A glutamate on a strand, flanked by isoleucine and proline, puts a negative charge amid the hydrophobic side chains of this site. The target is an inhibitor I9 domain-containing protein from Mortierellaceae, and the binder is a nanobody. All structures and outcomes here are computed predictions, which real binding may not follow.

Target sequence: MTSDNAAKTHNKVIVVFKEGTKQEEITKAENDVIAKGGEITQRYTSALLGFAASLPDDSVQTLIAHPQVNYIEPDGPVSAYAKKLIA

Starting nanobody: QVQLVESGGGSVQAGGSLRLSCAASGTTFLILTYGWFRQAPGKEREGVAALFTLIGSTYYADSVKGRFTVSLDNAKNTVYLQMNSLKPEDTALYYCAAALRMTNGFFEPSSYRYWGQGTQVTVSA

Predicted structure:
Amino acid sequence: MTSDNAAKTHNKVIVVFKEGTKQEEITKAENDVIAKGGEITQRYTSALLGFAASLPDDSVQTLIAHPQVNYIEPDGPVSAYAKKLIA
Amino acid sequence: QVQLVESGGGSVQAGGSLRLSCAASGTTFLILTYGWFRQAPGKEREGVAALFTLIGSTYYADSVKGRFTVSLDNAKNTVYLQMNSLKPEDTALYYCAAALRMTNGFFEPSSYRYWGQGTQVTVSA
């Protein structure tokens, strides 16, 4: 039996938070991702505040509306993107 | 590097329709947001429509909701703006814009890194 999560498109992204965002808010956002069936693949704490994750569409929508999120950008495999660059 | 070329502008009478096209080339697989903006003479550039490429979400300025539709053909790397029920106040130079990130500021011109040169739309009474 397929789960509801298996029917959704997952997006590989990097979620970057605004400077000064407290770790507790980032951890809450990570937990919300997991609760919606996503997966945290990397956590960042030095030059970049945020995480890499595999997210369903509704989780992406929630995160982009989050007041402490600065931006979201792709975290795709380099080989797939490199093949599209060849003109 | 991303290049954007708009087309499809022209003159129509009020109530008419036009479809604008924006052909993207270069590293287009990195584009996460497309935006359509417009600028009428003597006015500031304003956001009209936006599309997040990963999730397909679309957003519209209140002044165009129900009349304009933004869409993307990924195979052609072309974004469209279907403009129906056009009014004289829609007269403007229309710009396509692209960003490598998603933000809530999708109607802010400063959120976009790449811009087309614009295509003129003129709607006569």

Numbering runs sequentially along each chain, and residues are the binder's unless assigned to the target. At the start, Arg101 in CDR3 forms a salt bridge with that glutamate, target Glu73, while Met102 makes a backbone-to-backbone hydrogen bond with target Ile72. CDR2 lies against a target helix, and CDR1 reaches target Pro74 and beyond. Each mutant is compared with the parent sequence, the best design so far.

## Positions 29, 32 and 108

With serine in place of Phe29, phenylalanine in place of Leu32 and serine in place of Glu108, the mutant is inferior by the score. In the parent sequence, Phe29 rests on target Tyr81 and Leu32 on target Glu73 and Pro74, while Glu108 has no lasting contact. The mutant cannot be placed reliably on the target, and either CDR1 change could be responsible.

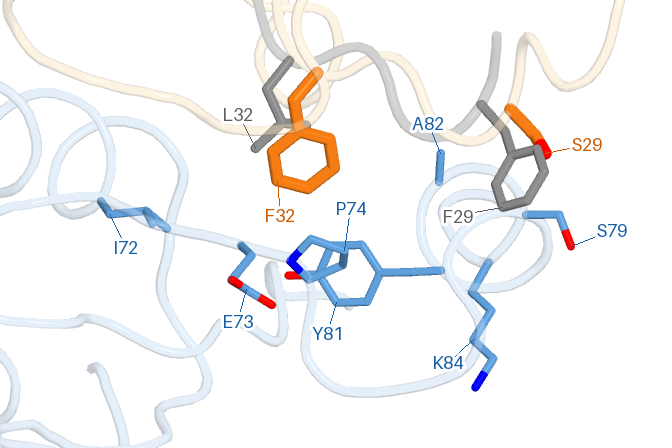
Phenylalanine in place of Leu32 and serine in place of Phe29, old side chains gray and new ones orange, with target residues including Glu73, Pro74 and Tyr81 in blue. Only one of the repeated predictions is pictured each time, with dashes for its possible hydrogen bonds; the text goes by what most predictions agree on, which may be fewer bonds.

## Positions 29, 52 and 57

Serine in place of Phe29, tyrosine in place of Phe52 and lysine in place of Ser57 give a superior score, and all are carried forward. Position 29 loses its contact with target Tyr81, which therefore seems dispensable. In CDR2, Tyr52 keeps an aromatic ring against target Ile64, and Lys57 only grazes target Gln61, as serine does. No single change can be credited.

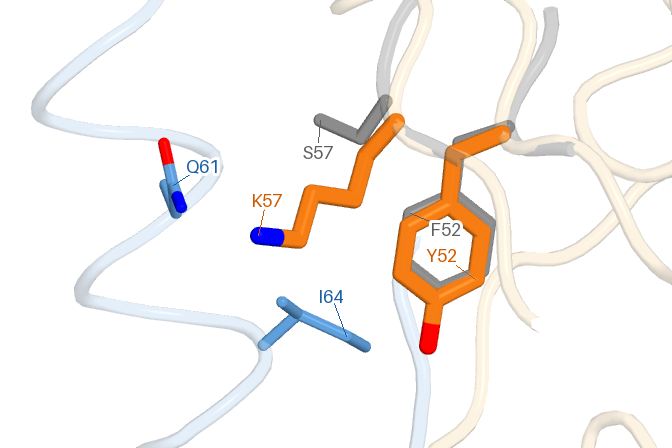
Tyrosine in place of Phe52 and lysine in place of Ser57, with target Gln61 and Ile64.

## Position 99

Serine in place of Ala99 is superior by the score and joins the parent sequence. Neither residue at this CDR3 position holds a contact with the target, so the contacts do not explain the gain.

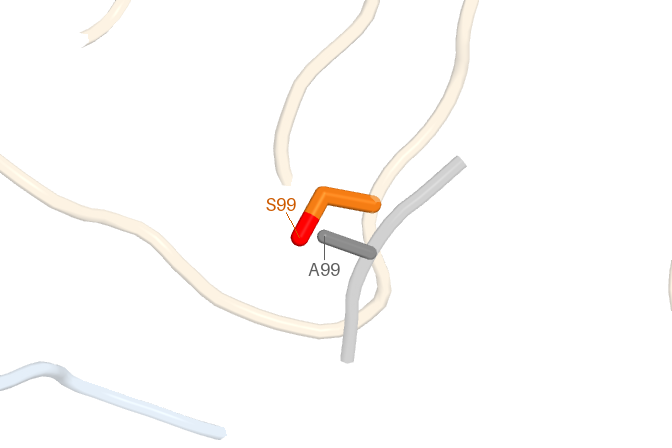
Serine in place of Ala99, with no target residue close enough to draw.

## Positions 52, 101, 102 and 104

This mutant has arginine in place of Tyr52, glycine in place of Arg101, leucine in place of Met102 and aspartate in place of Asn104. By the score it is far inferior, and no dependable complex emerges. It gives up the ring on target Ile64 and the charge paired with target Glu73, and puts a branched side chain where methionine meets target Val60 and Ile64. Any of these could matter.

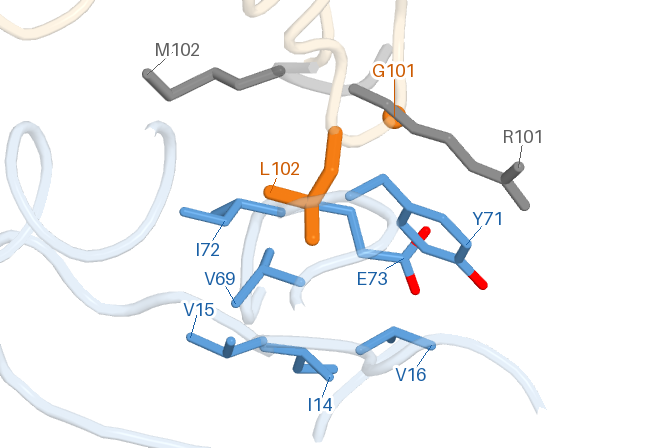
Leucine in place of Met102 and glycine in place of Arg101, overlaid on the parent pose near target Tyr71, Ile72 and Glu73.

## Positions 30, 52, 55 and 101

Combining phenylalanine in place of Leu30, histidine in place of Tyr52, phenylalanine in place of Ile55 and leucine in place of Arg101 gives a far inferior score. All the original residues touch the target, including Leu30 on target Pro74 and Ile55 on the helix. The mutant's placement is uncertain. Bulkier rings may fit poorly, and leucine cannot form a salt bridge, but these effects are not separable.

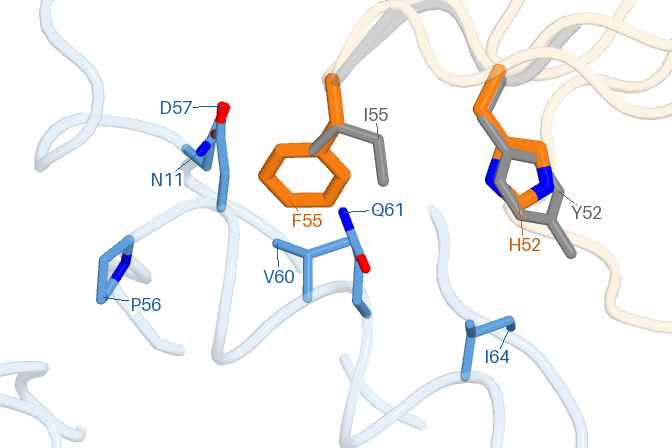
Phenylalanine in place of Ile55 and histidine in place of Tyr52, overlaid on the parent pose by target Asp57, Val60, Gln61 and Ile64.

## Position 103

Proline in place of Thr103 is far inferior by the score. Threonine only brushes target Ile64, Asn70 and Tyr71, yet the mutant has no trustworthy docking. Proline restricts the backbone and lacks an amide hydrogen, so it may distort CDR3 just where Met102 pairs with the target strand.

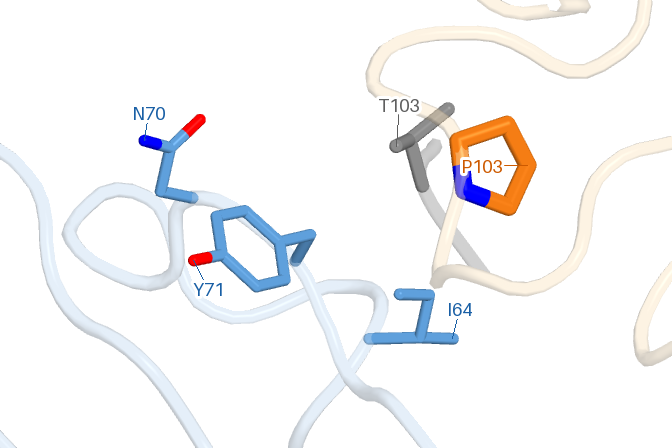
Proline in place of Thr103, set on the parent pose beside target Ile64, Asn70 and Tyr71.

## Position 54

With asparagine in place of Leu54, the score is far inferior. This CDR2 leucine lightly touches target Asn11, Val13 and Asp57, and without it the prediction settles on no clear arrangement. Asparagine is similar in size but polar, which suggests that even this light contact needs a hydrophobic side chain.

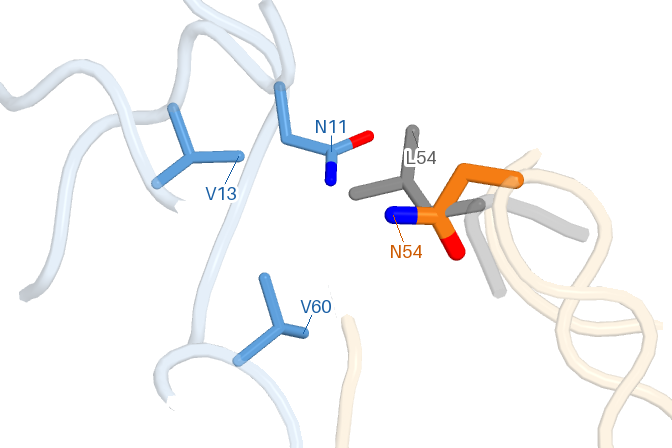
Asparagine in place of Leu54, set on the parent pose near target Asn11, Val13 and Val60.

## Position 101

The mutant with tyrosine in place of Arg101 is far inferior by the score. Arginine lies along target Tyr71 while pairing its charge with target Glu73. Tyrosine could in principle supply packing but has no positive charge, and the complex becomes uncertain. The lost salt bridge is a likely cause.

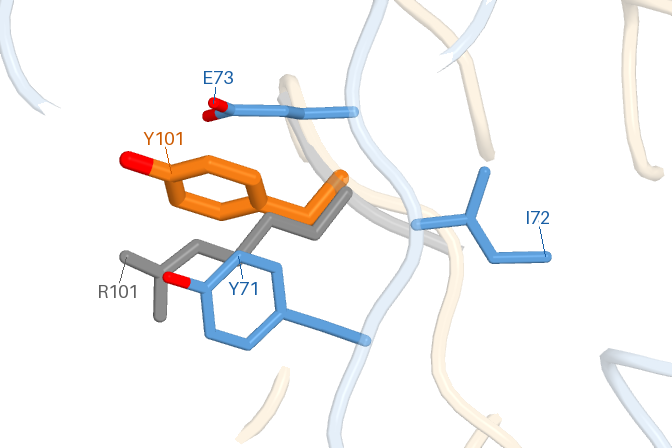
Tyrosine in place of Arg101, with target Tyr71, Ile72 and Glu73.

## Position 52

Putting asparagine in place of Tyr52 makes the design far inferior by the score. Both phenylalanine and tyrosine cover target Ile64, whereas this mutant finds no reliable position. A short polar amide probably cannot cover that hydrophobic side chain as a broad ring does.

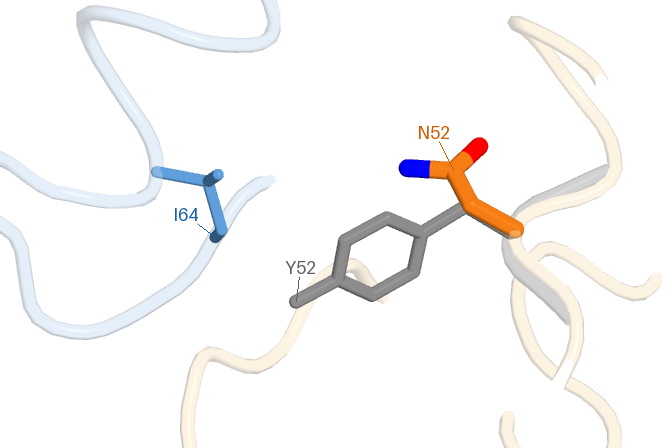
Asparagine in place of Tyr52, overlaid on the parent pose next to target Ile64.

## Positions 100, 101 and 104

Phenylalanine in place of Leu100, tyrosine in place of Arg101 and glycine in place of Asn104 are together far inferior by the score. Leu100 skims target Ile72 through Pro74, and Asn104 hardly reaches target Ile64. No convincing complex is predicted. Since Tyr101 causes a large drop alone, little can be learned about the other changes.

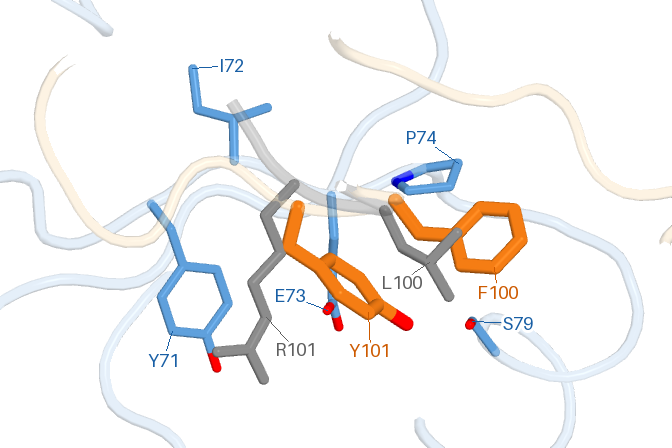
Tyrosine in place of Arg101 and phenylalanine in place of Leu100, overlaid on the parent pose along target Tyr71 through Pro74.

## Position 57

Threonine in place of Lys57 leaves the score about level, so lysine stays. Threonine forms a hydrogen bond with target Gln61, which lysine only grazes. Such a bond may bring little because both partners can bond with water instead.

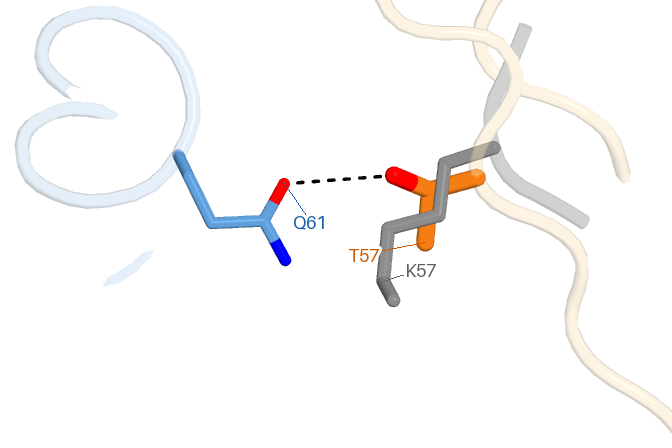
Threonine in place of Lys57, beside target Gln61.

## Position 104

With lysine in place of Asn104, the mutant is superior by the score and becomes the parent sequence. A marginal touch on target Ile64 gives way to hydrogen bonds with the backbone of target His66 and Val69, in the loop after the helix. Lysine's length probably lets its amino group reach carbonyl oxygens that asparagine cannot.

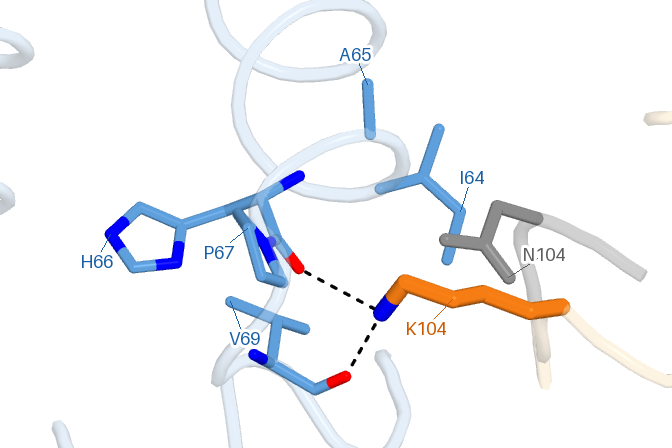
Lysine in place of Asn104, with target Ile64, His66, Pro67 and Val69.

## Positions 31, 55 and 105

The score is essentially unchanged by valine in place of Ile31, serine in place of Ile55 and tyrosine in place of Gly105, and none is kept. Ile55 lies across target Asp57, Val60 and Gln61, whereas serine touches and hydrogen-bonds to the glutamine alone. Tyr52 and Lys57 now also press on that glutamine, and Tyr59 bonds to it, perhaps offsetting the lost packing. Positions 31 and 105 stay out of steady contact.

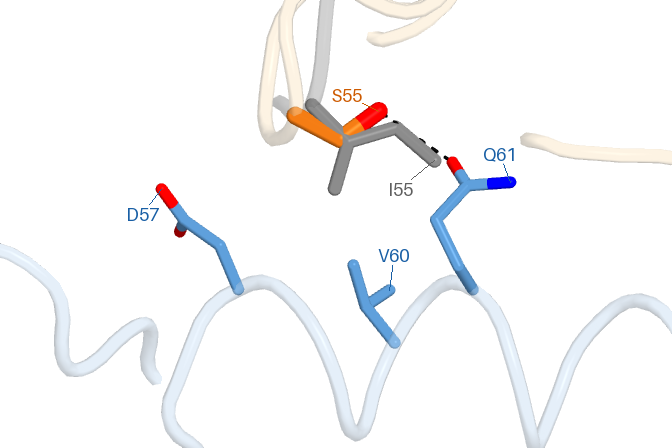
Serine in place of Ile55, facing target Asp57, Val60 and Gln61.

## Position 108

Serine in place of Glu108 scores on a par with the parent sequence and is not adopted. Neither residue engages the target. With this change neutral here and Ser29 already accepted, Phe32 becomes the likeliest cause of the first mutant's decline, although the backgrounds differ.

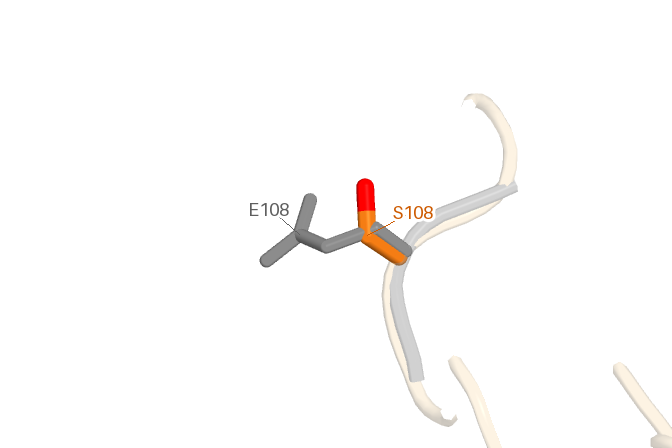
Serine in place of Glu108, with no target residue in drawing range.

## Positions 32, 101 and 104

A mutant carrying phenylalanine in place of Leu32, histidine in place of Arg101 and valine in place of Lys104 is far inferior by the score. Its position on the target is unresolved, and each change is suspect. Histidine is shorter than arginine and mostly neutral, a poor partner for target Glu73. Valine's side chain cannot bond to the target loop, and phenylalanine may crowd target Pro74.

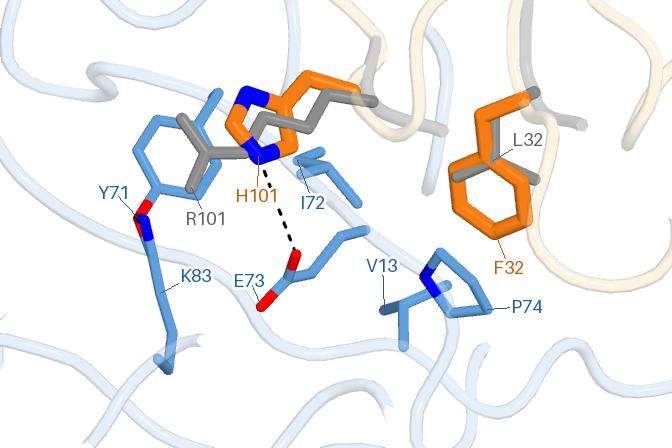
Histidine in place of Arg101 and phenylalanine in place of Leu32, near target Tyr71, Glu73 and Pro74.

## Position 106

Proline in place of Phe106 yields a far inferior score. Neither residue has a stable target contact, but the interface shifts elsewhere. Lys104 trades its hydrogen bond with the backbone of target Val69 for one with that of target Ile64, and Leu54 leaves target Val60. Losing the ring or constraining the backbone may reshape CDR3.

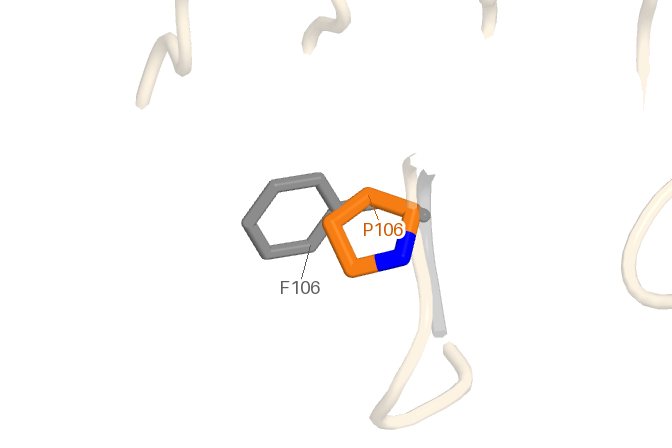
Proline in place of Phe106, with the parent binder overlaid on the new pose and no target residue near enough to draw.

## Positions 31, 56, 100 and 113

Threonine in place of Ile31, serine in place of Gly56, serine in place of Leu100 and alanine in place of Arg113 make a mutant that is superior by the score. All are kept. Ser100 skims target Ile72, Glu73 and Pro74 just as leucine does, and the others make no lasting contact, so the contacts leave this gain unexplained.

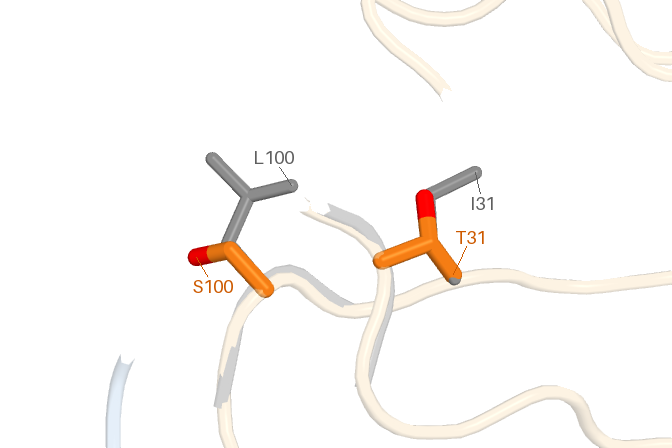
Serine in place of Leu100 and threonine in place of Ile31, with no target residue close enough to show.

## The resulting design

That last mutant is the best overall, far superior to the start by the score, and its interface is predicted with confidence. It carries Ser29, Thr31, Tyr52, Ser56, Lys57, Ser99, Ser100, Lys104 and Ala113.

Final sequence: QVQLVESGGGSVQAGGSLRLSCAASGTTSLTLTYGWFRQAPGKEREGVAALYTLISKTYYADSVKGRFTVSLDNAKNTVYLQMNSLKPEDTALYYCAASSRMTKGFFEPSSYAYWGQGTQVTVSA

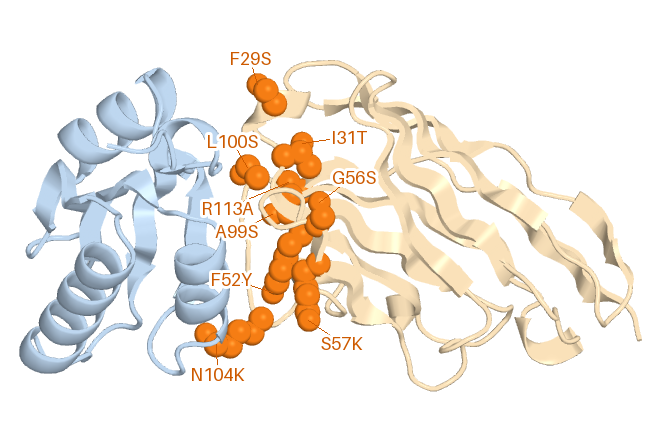
The whole final complex, target pale blue and binder pale orange, with side chains that differ from the start as orange spheres.

## What this target wants

The predictions favor a CDR3 with arginine at 101, lying on target Tyr71 and paired with target Glu73, and lysine at 104, reaching the backbone of target His66 and Val69. Between them, Met102 bonds to the target strand and fits against target Val60, Ile64 and Ile72, though it is never changed alone.

In CDR2, they favor an aromatic ring such as tyrosine at 52 over target Ile64, and a hydrophobic residue at 54 by target Asn11 and Val60. Positions 55 and 57 are more tolerant, but added hydrogen bonds to target Gln61 bring no clear gain. In CDR1, Leu30 and Leu32 cover target Pro74, and the evidence against phenylalanine at either comes only from combined changes.

The predictions disfavor replacing Arg101, putting a small polar residue such as asparagine at 52 or 54, and placing proline at 103 or 106, even though those last two positions make little or no direct contact with the target.